Mutating a nanobody against a 2'-5' RNA ligase superfamily protein

The starting design is a nanobody that sits against its target, a 2'-5' RNA ligase superfamily protein from Chitinophagaceae, using its CDR loops and part of its framework. Every structure and binding effect described here is computed, not measured.

Target sequence: MEIPTIMGHQLTDRAVNTLNRYRLMAYPDMETELIIQAEQQYMQRRYRTALPVQPTGIVVAEFMAREDMEATLIRWMHRIISIQPSFRVNIQGFGALSSKQLYMRVQEQQPFQQLAGAMQVVDQYIRSYDCPPAKRFTHPCLPLTEAVPDEEFEKVVLEYAGRKLNLSFEVKELLLIRNRHAAETGKQINLFRLQPDRI

Starting nanobody: QVKLQQSGGGLVQPGGSLRLSCAASESLFDFYLMGWYRQAPGNQRELVATITSDGYLNYADSVKGRFTISRDNAKNTVYLQMNNLEPGDTAVYYCNLEEDTDYGVTTTYWGQGTQVTVSS

Numbering runs sequentially along each chain, with no antibody scheme. In CDR3, E98 and D100 form salt bridges with target R21 and K135, while Y103 and V105 cover a largely hydrophobic patch around target L97, C141 and P143. In CDR2, Y56 rests on target C131 and P132, and N58 hydrogen-bonds to the backbone of target L19. Framework residues Y37, R45 and L47 meet the target's H181 to A183 loop. This design is the first lead, and each candidate is built on and compared with the current lead.

What does T52F/D100E do in CDR2 and CDR3? Prediction: the candidate is far less likely to bind, by the model. No reliable pose emerges. A phenylalanine may crowd target M64 and P132, which T52 only grazes, or the longer glutamate may misplace the charge that pairs with target K135.

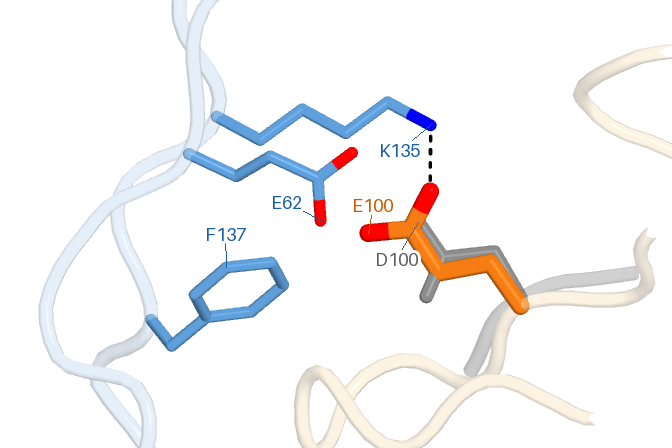
D100E with target E62, K135 and F137, showing the old side chain in gray, the new one in orange and target residues in blue. The close-ups each come from a single predicted structure, whose polar contacts are dashed; the description keeps to bonds found in a majority of the models.

How about Y32Q/Y109R, in CDR1 and CDR3? Prediction: it is a poorer predicted binder. Q32 trades the tyrosine's packing against target K135 for a hydrogen bond, and R109 remains peripheral. N58 loses its contact with target T18, and T107 its hydrogen bond to target S99, so the new bond may not cover the losses.

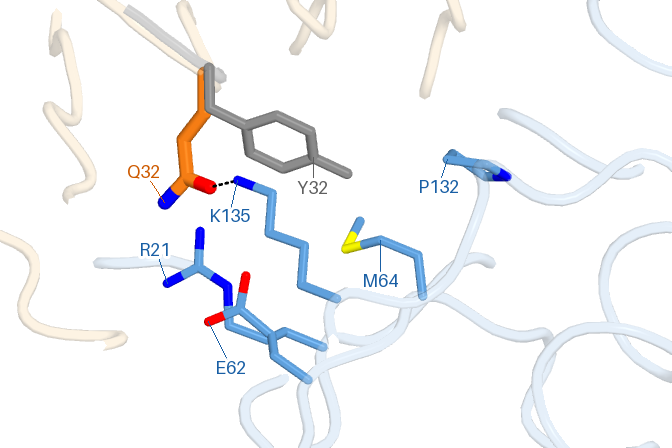
Y32Q with target R21, E62, M64, P132 and K135.

What follows from L33Y/T106R, also in CDR1 and CDR3? Prediction: the pair is beneficial, and this candidate becomes the current lead. L33 hardly reaches target R21, whereas the larger tyrosine lies against both R21 and M64. R106 gives up threonine's hydrogen bond to target R23 for a salt bridge with target E62, despite coming near the positive target K135. Fuller packing and charge pairing could both contribute.

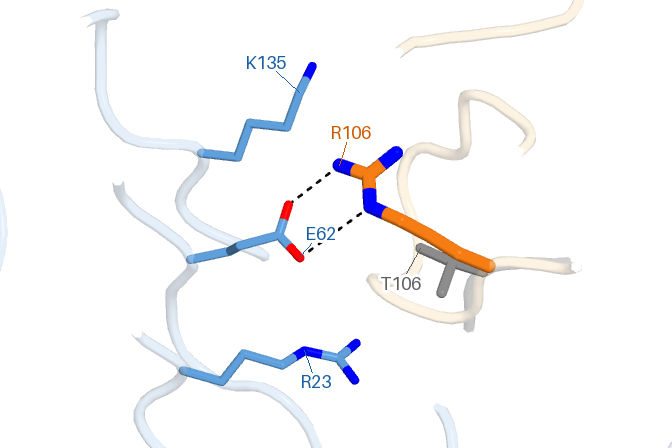
T106R with target R23, E62 and K135.

Where does D54E/E99D/V105I/T107A leave the design? Prediction: it scores above the current lead and takes its place. The swaps at 54 and 99 stay at the margins. I105 retains valine's contacts with target L97, C141 and P143, and both it and the binder's Y103 now reach the target's Y103. A107 forfeits hydrogen bonds to target S99 and Q101. Better filling of the hydrophobic patch is a plausible, though not isolated, cause.

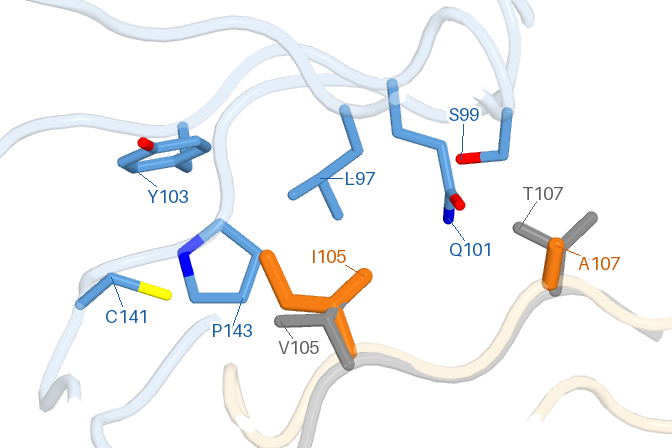
V105I and T107A with target L97, S99, Q101, Y103, C141 and P143.

What happens with Y33P/N58L? Prediction: binding is much worse, and the model cannot place the nanobody with confidence. Proline removes the ring lying on target R21 and M64 and constrains the CDR1 backbone. Leucine's side chain cannot make asparagine's hydrogen bond to the backbone of target L19.

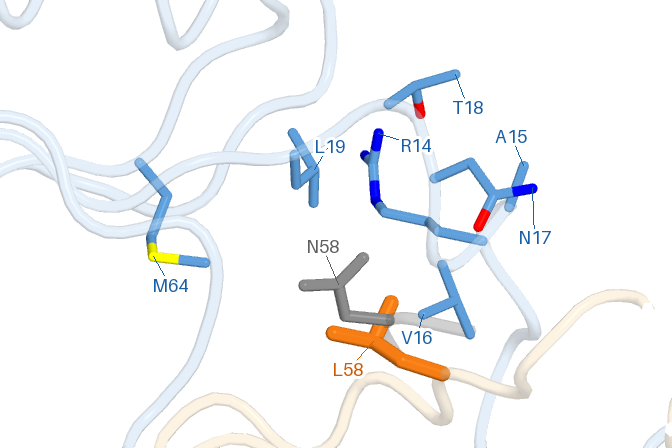
N58L with target R14, A15, V16, N17, T18, L19 and M64.

And L57F/E98R, in CDR2 and CDR3? Prediction: strongly deleterious, with no dependable pose. L57 has no steady contact in the current lead, but E98 pairs with target R21. Turning that attraction into a meeting of positive charges is the likelier problem.

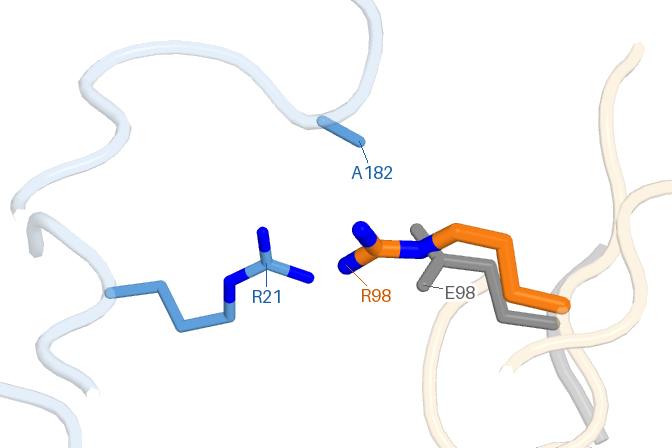
E98R with target R21 and A182.

What about the serines of N58S/A107S? Prediction: the candidate scores far below the current lead. S107 restores hydrogen bonds to target S99 and Q101, but the short S58 loses the bond to the backbone of target L19 and only brushes T18 and L19. This suggests that asparagine's reach matters more than the recovered bonds.

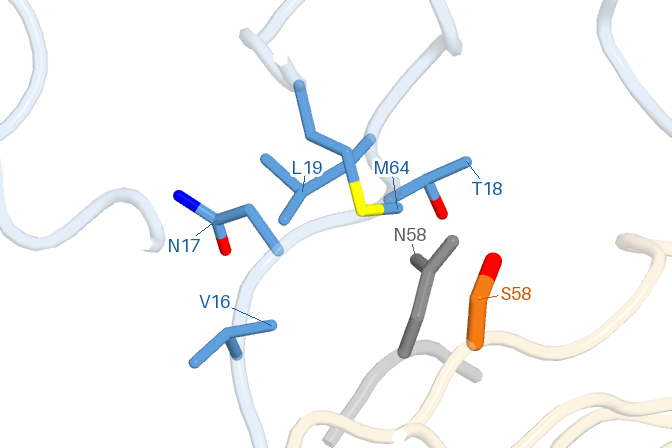
N58S with target V16, N17, T18, L19 and M64.

How does Y33P/N58T/Y103W/Y109E fare across the three loops? Prediction: it is a far poorer binder, lacking a credible pose. It removes the Y33 ring, shortens position 58 and puts a bulkier ring against target L97, Y103, H139 and C141. Y109 makes little contact, but blame cannot be assigned among so many changes.

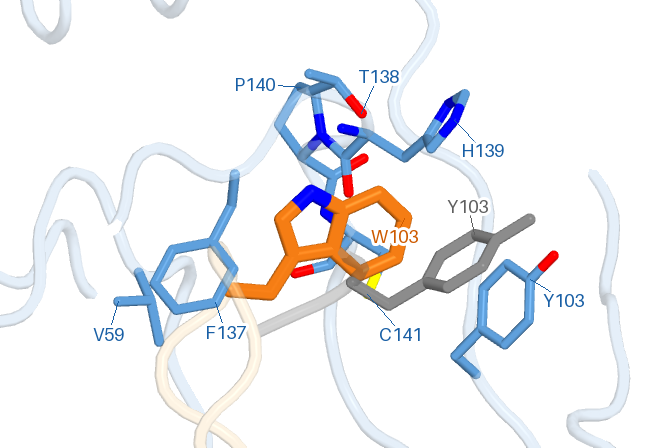
Y103W, laid onto the earlier design's pose, with target V59, Y103, F137, T138, H139, P140 and C141.

What comes of Y32W/Y56D/L57F/G104S? Prediction: the model finds it much less likely to bind, and the pose shifts. W32 meets target P133, D56 keeps only P132 of the tyrosine's partners, and F57 makes no steady contact. Where glycine's backbone bonded to target R23, S104 contacts target V59, F137, H139 and C141. The binder's Y103 loses target L97, so the new contacts may come at the expense of a better fit.

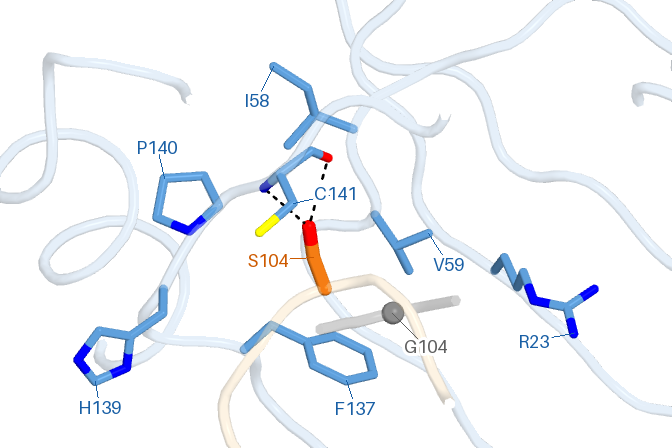
G104S with target R23, I58, V59, F137, H139, P140 and C141.

What is the effect of Y32E/R106G? Prediction: this candidate binds worse. E32 gains a salt bridge with target K135, but G106 drops the one with target E62, and the binder's Y103 and I105 lose touch with target Y103. The salt bridges seem not to be interchangeable, perhaps because arginine also steadies CDR3 where glycine loosens it.

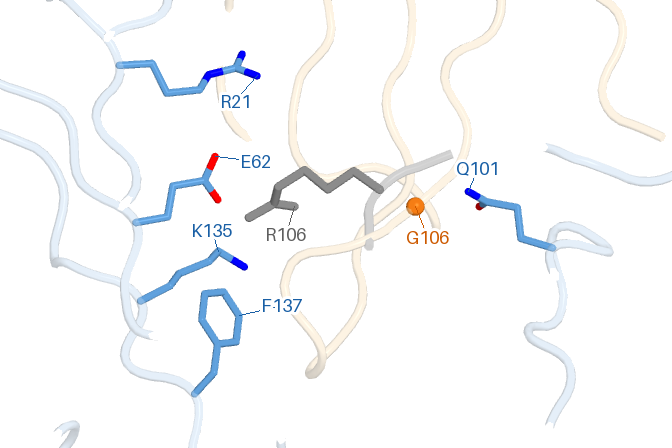
R106G with target R21, E62, Q101, K135 and F137.

What if neighboring CDR3 residues change, as in G104V/I105L? Prediction: the pair is highly deleterious and leaves the pose uncertain. Valine adds bulk and restricts the backbone where G104 bonds to target R23. Leucine is as hydrophobic as isoleucine but branches differently, which may alter the fit around target L97 and P143.

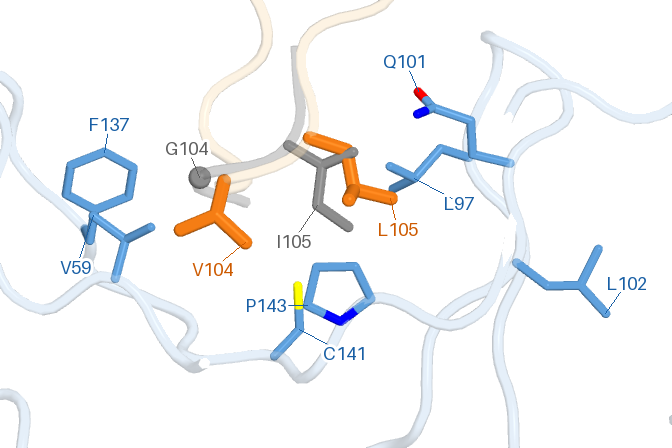
I105L and G104V with target V59, L97, Q101, L102, F137, C141 and P143.

How does Y33Q/Y103R compare? Prediction: it scores far below the current lead. Q33 makes only glancing contact with target R21 and M64. R103 still touches target Y103 and C141, but loses L97 and H139 and brings its charge near target R105. Lost aromatic packing and repulsion probably both count.

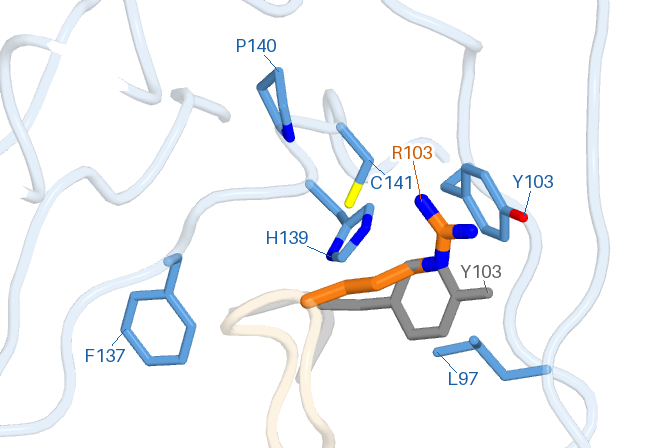
Y103R with target L97, Y103, F137, H139, P140 and C141.

What does Y33F/Y109T bring? Prediction: a much poorer binder. F33 still lies against target R21 and M64, and T109 loses only a faint contact with target S99. The contacts do not explain so large a drop.

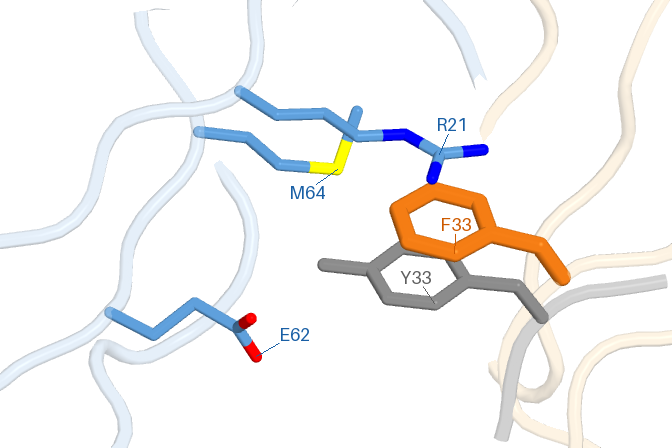
Y33F with target R21, E62 and M64.

What about Y33D/E98H/D102G/G104P? Prediction: it is far less likely to bind, and no convincing pose is found. The ring and the salt-bridge partner that engage target R21 both go. D102 is only marginally involved, but glycine there and proline at 104 could reshape CDR3.

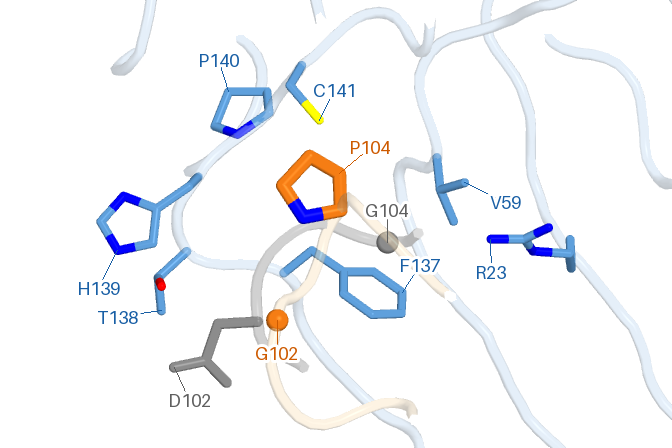
G104P and D102G, laid onto the earlier design's pose, with target R23, V59, F137, T138, H139, P140 and C141.

How does F29S/E54L, in CDR1 and CDR2, turn out? Prediction: it binds better and becomes the current lead. Position 29 has no steady target contact either way. L54 settles against target P133, which glutamate only skims, and a nonpolar side chain plausibly suits the proline ring. The binder's Y103 loses its contact with target Y103, so that contact appears dispensable.

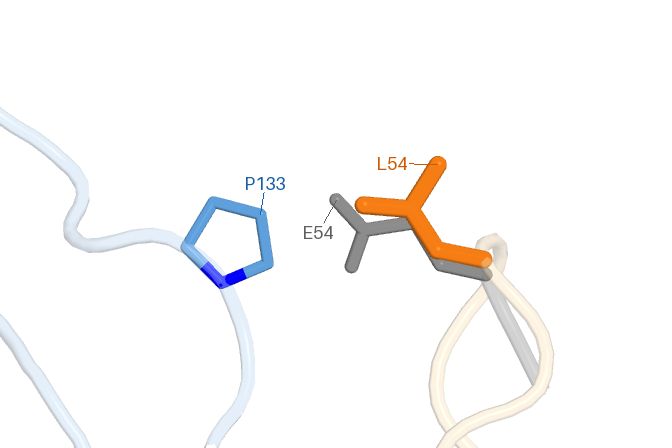
E54L with target P133.

What happens to CDR2 with Y56Q/Y59E? Prediction: the mutations are strongly deleterious, and the nanobody moves. Q56 leaves target C131, P132 and P133 for L19, and position 59 loses its backbone hydrogen bond to target T18. Framework Y37 also lets go of target H181 and A182, suggesting that CDR2 helps orient the whole binder.

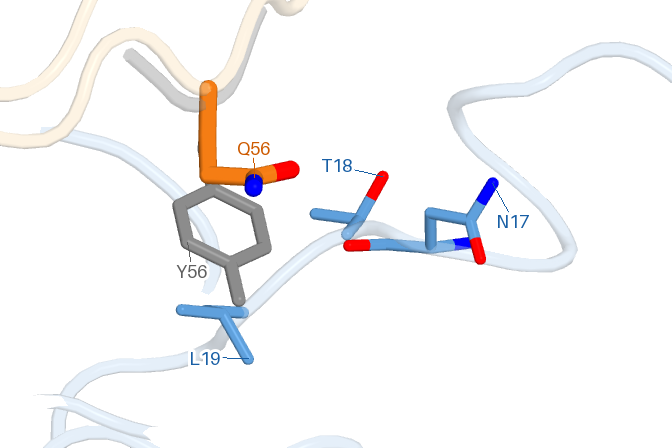
Y56Q, with the old binder laid onto the new pose, alongside target N17, T18 and L19.

What does D100T/D102G/Y103D/I105M do in CDR3? Prediction: binding is far worse, with no trustworthy pose. T100 cannot form a salt bridge with target K135, and D103 replaces the ring on target L97, H139 and C141 with a small, charged group. Glycine and methionine also add flexibility, and any of these changes could contribute.

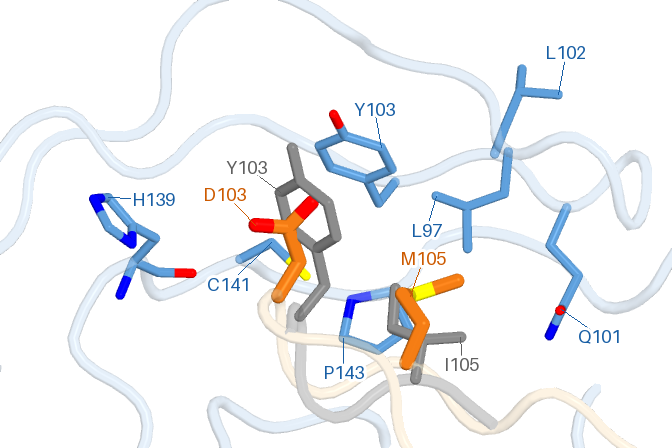
I105M and Y103D with target L97, Q101, L102, Y103, H139, C141 and P143.

And Y33F/G55S/I105M/A107L? Prediction: it scores far below the current lead. F33 keeps its contacts and S55 makes no steady ones. M105 keeps isoleucine's partners and adds target Q101, while L107 reaches target Q101 and A147. Only N58's contact with target M64 disappears, so the contacts say little about the drop. Both Y33F candidates fare poorly, hinting that the hydroxyl matters, though neither isolates it.

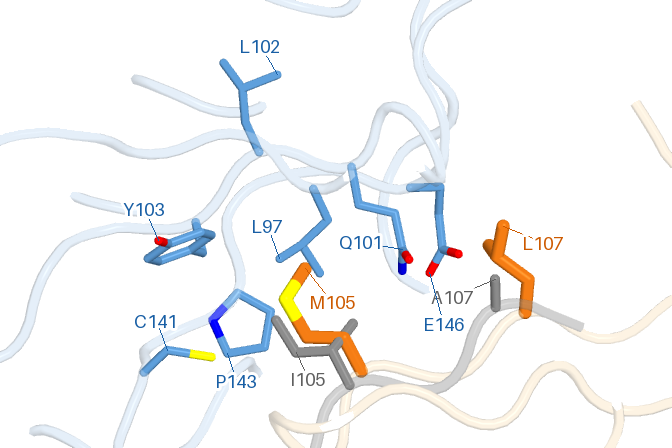
I105M and A107L with target L97, Q101, L102, Y103, C141, P143 and E146.

The best design overall carries F29S/L33Y/D54L/E99D/V105I/T106R/T107A. It is predicted to bind far better than the start, and its modelled interface is confident.

Final nanobody: QVKLQQSGGGLVQPGGSLRLSCAASESLSDFYYMGWYRQAPGNQRELVATITSLGYLNYADSVKGRFTISRDNAKNTVYLQMNNLEPGDTAVYYCNLEDDTDYGIRATYWGQGTQVTVSS

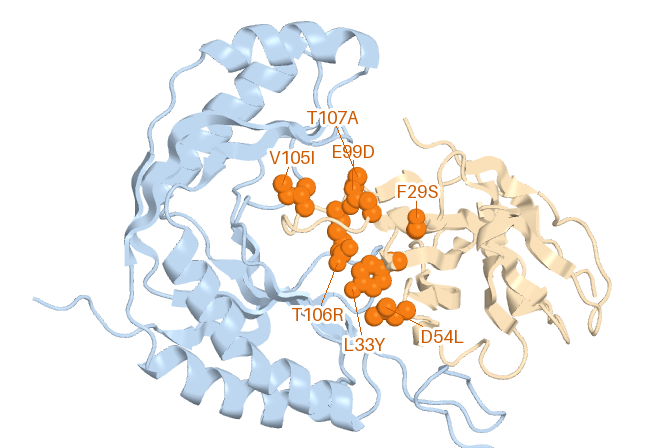
The whole final complex, with the target in pale blue, the binder in pale orange and side chains that differ from the start as orange spheres.

What does this target want from a binder? Mutations always came in groups, so preferences at single positions are inferences. The predictions favor a CDR3 with matched charges: E98 for target R21, D100 for target K135 and R106 for target E62. They favor an aromatic Y103 and a branched, hydrophobic I105 on the patch around target L97, C141 and P143, with a glycine between them whose backbone bonds to target R23.

Elsewhere, they favor tyrosine at 33 over target R21 and M64, nonpolar L54 and aromatic Y56 along the target's C131 to P133 loop, and asparagine at 58 to reach the backbone of target L19. Y32 stays against target K135, and framework Y37, R45 and L47, never mutated, hold the target's H181 to A183 loop.

The predictions argue against positive charge at 98 or 103, any side chain at 104, and replacing Y33, Y56 or N58. An extra hydrogen bond or salt bridge is no guarantee of better predicted binding when existing contacts are lost to make it.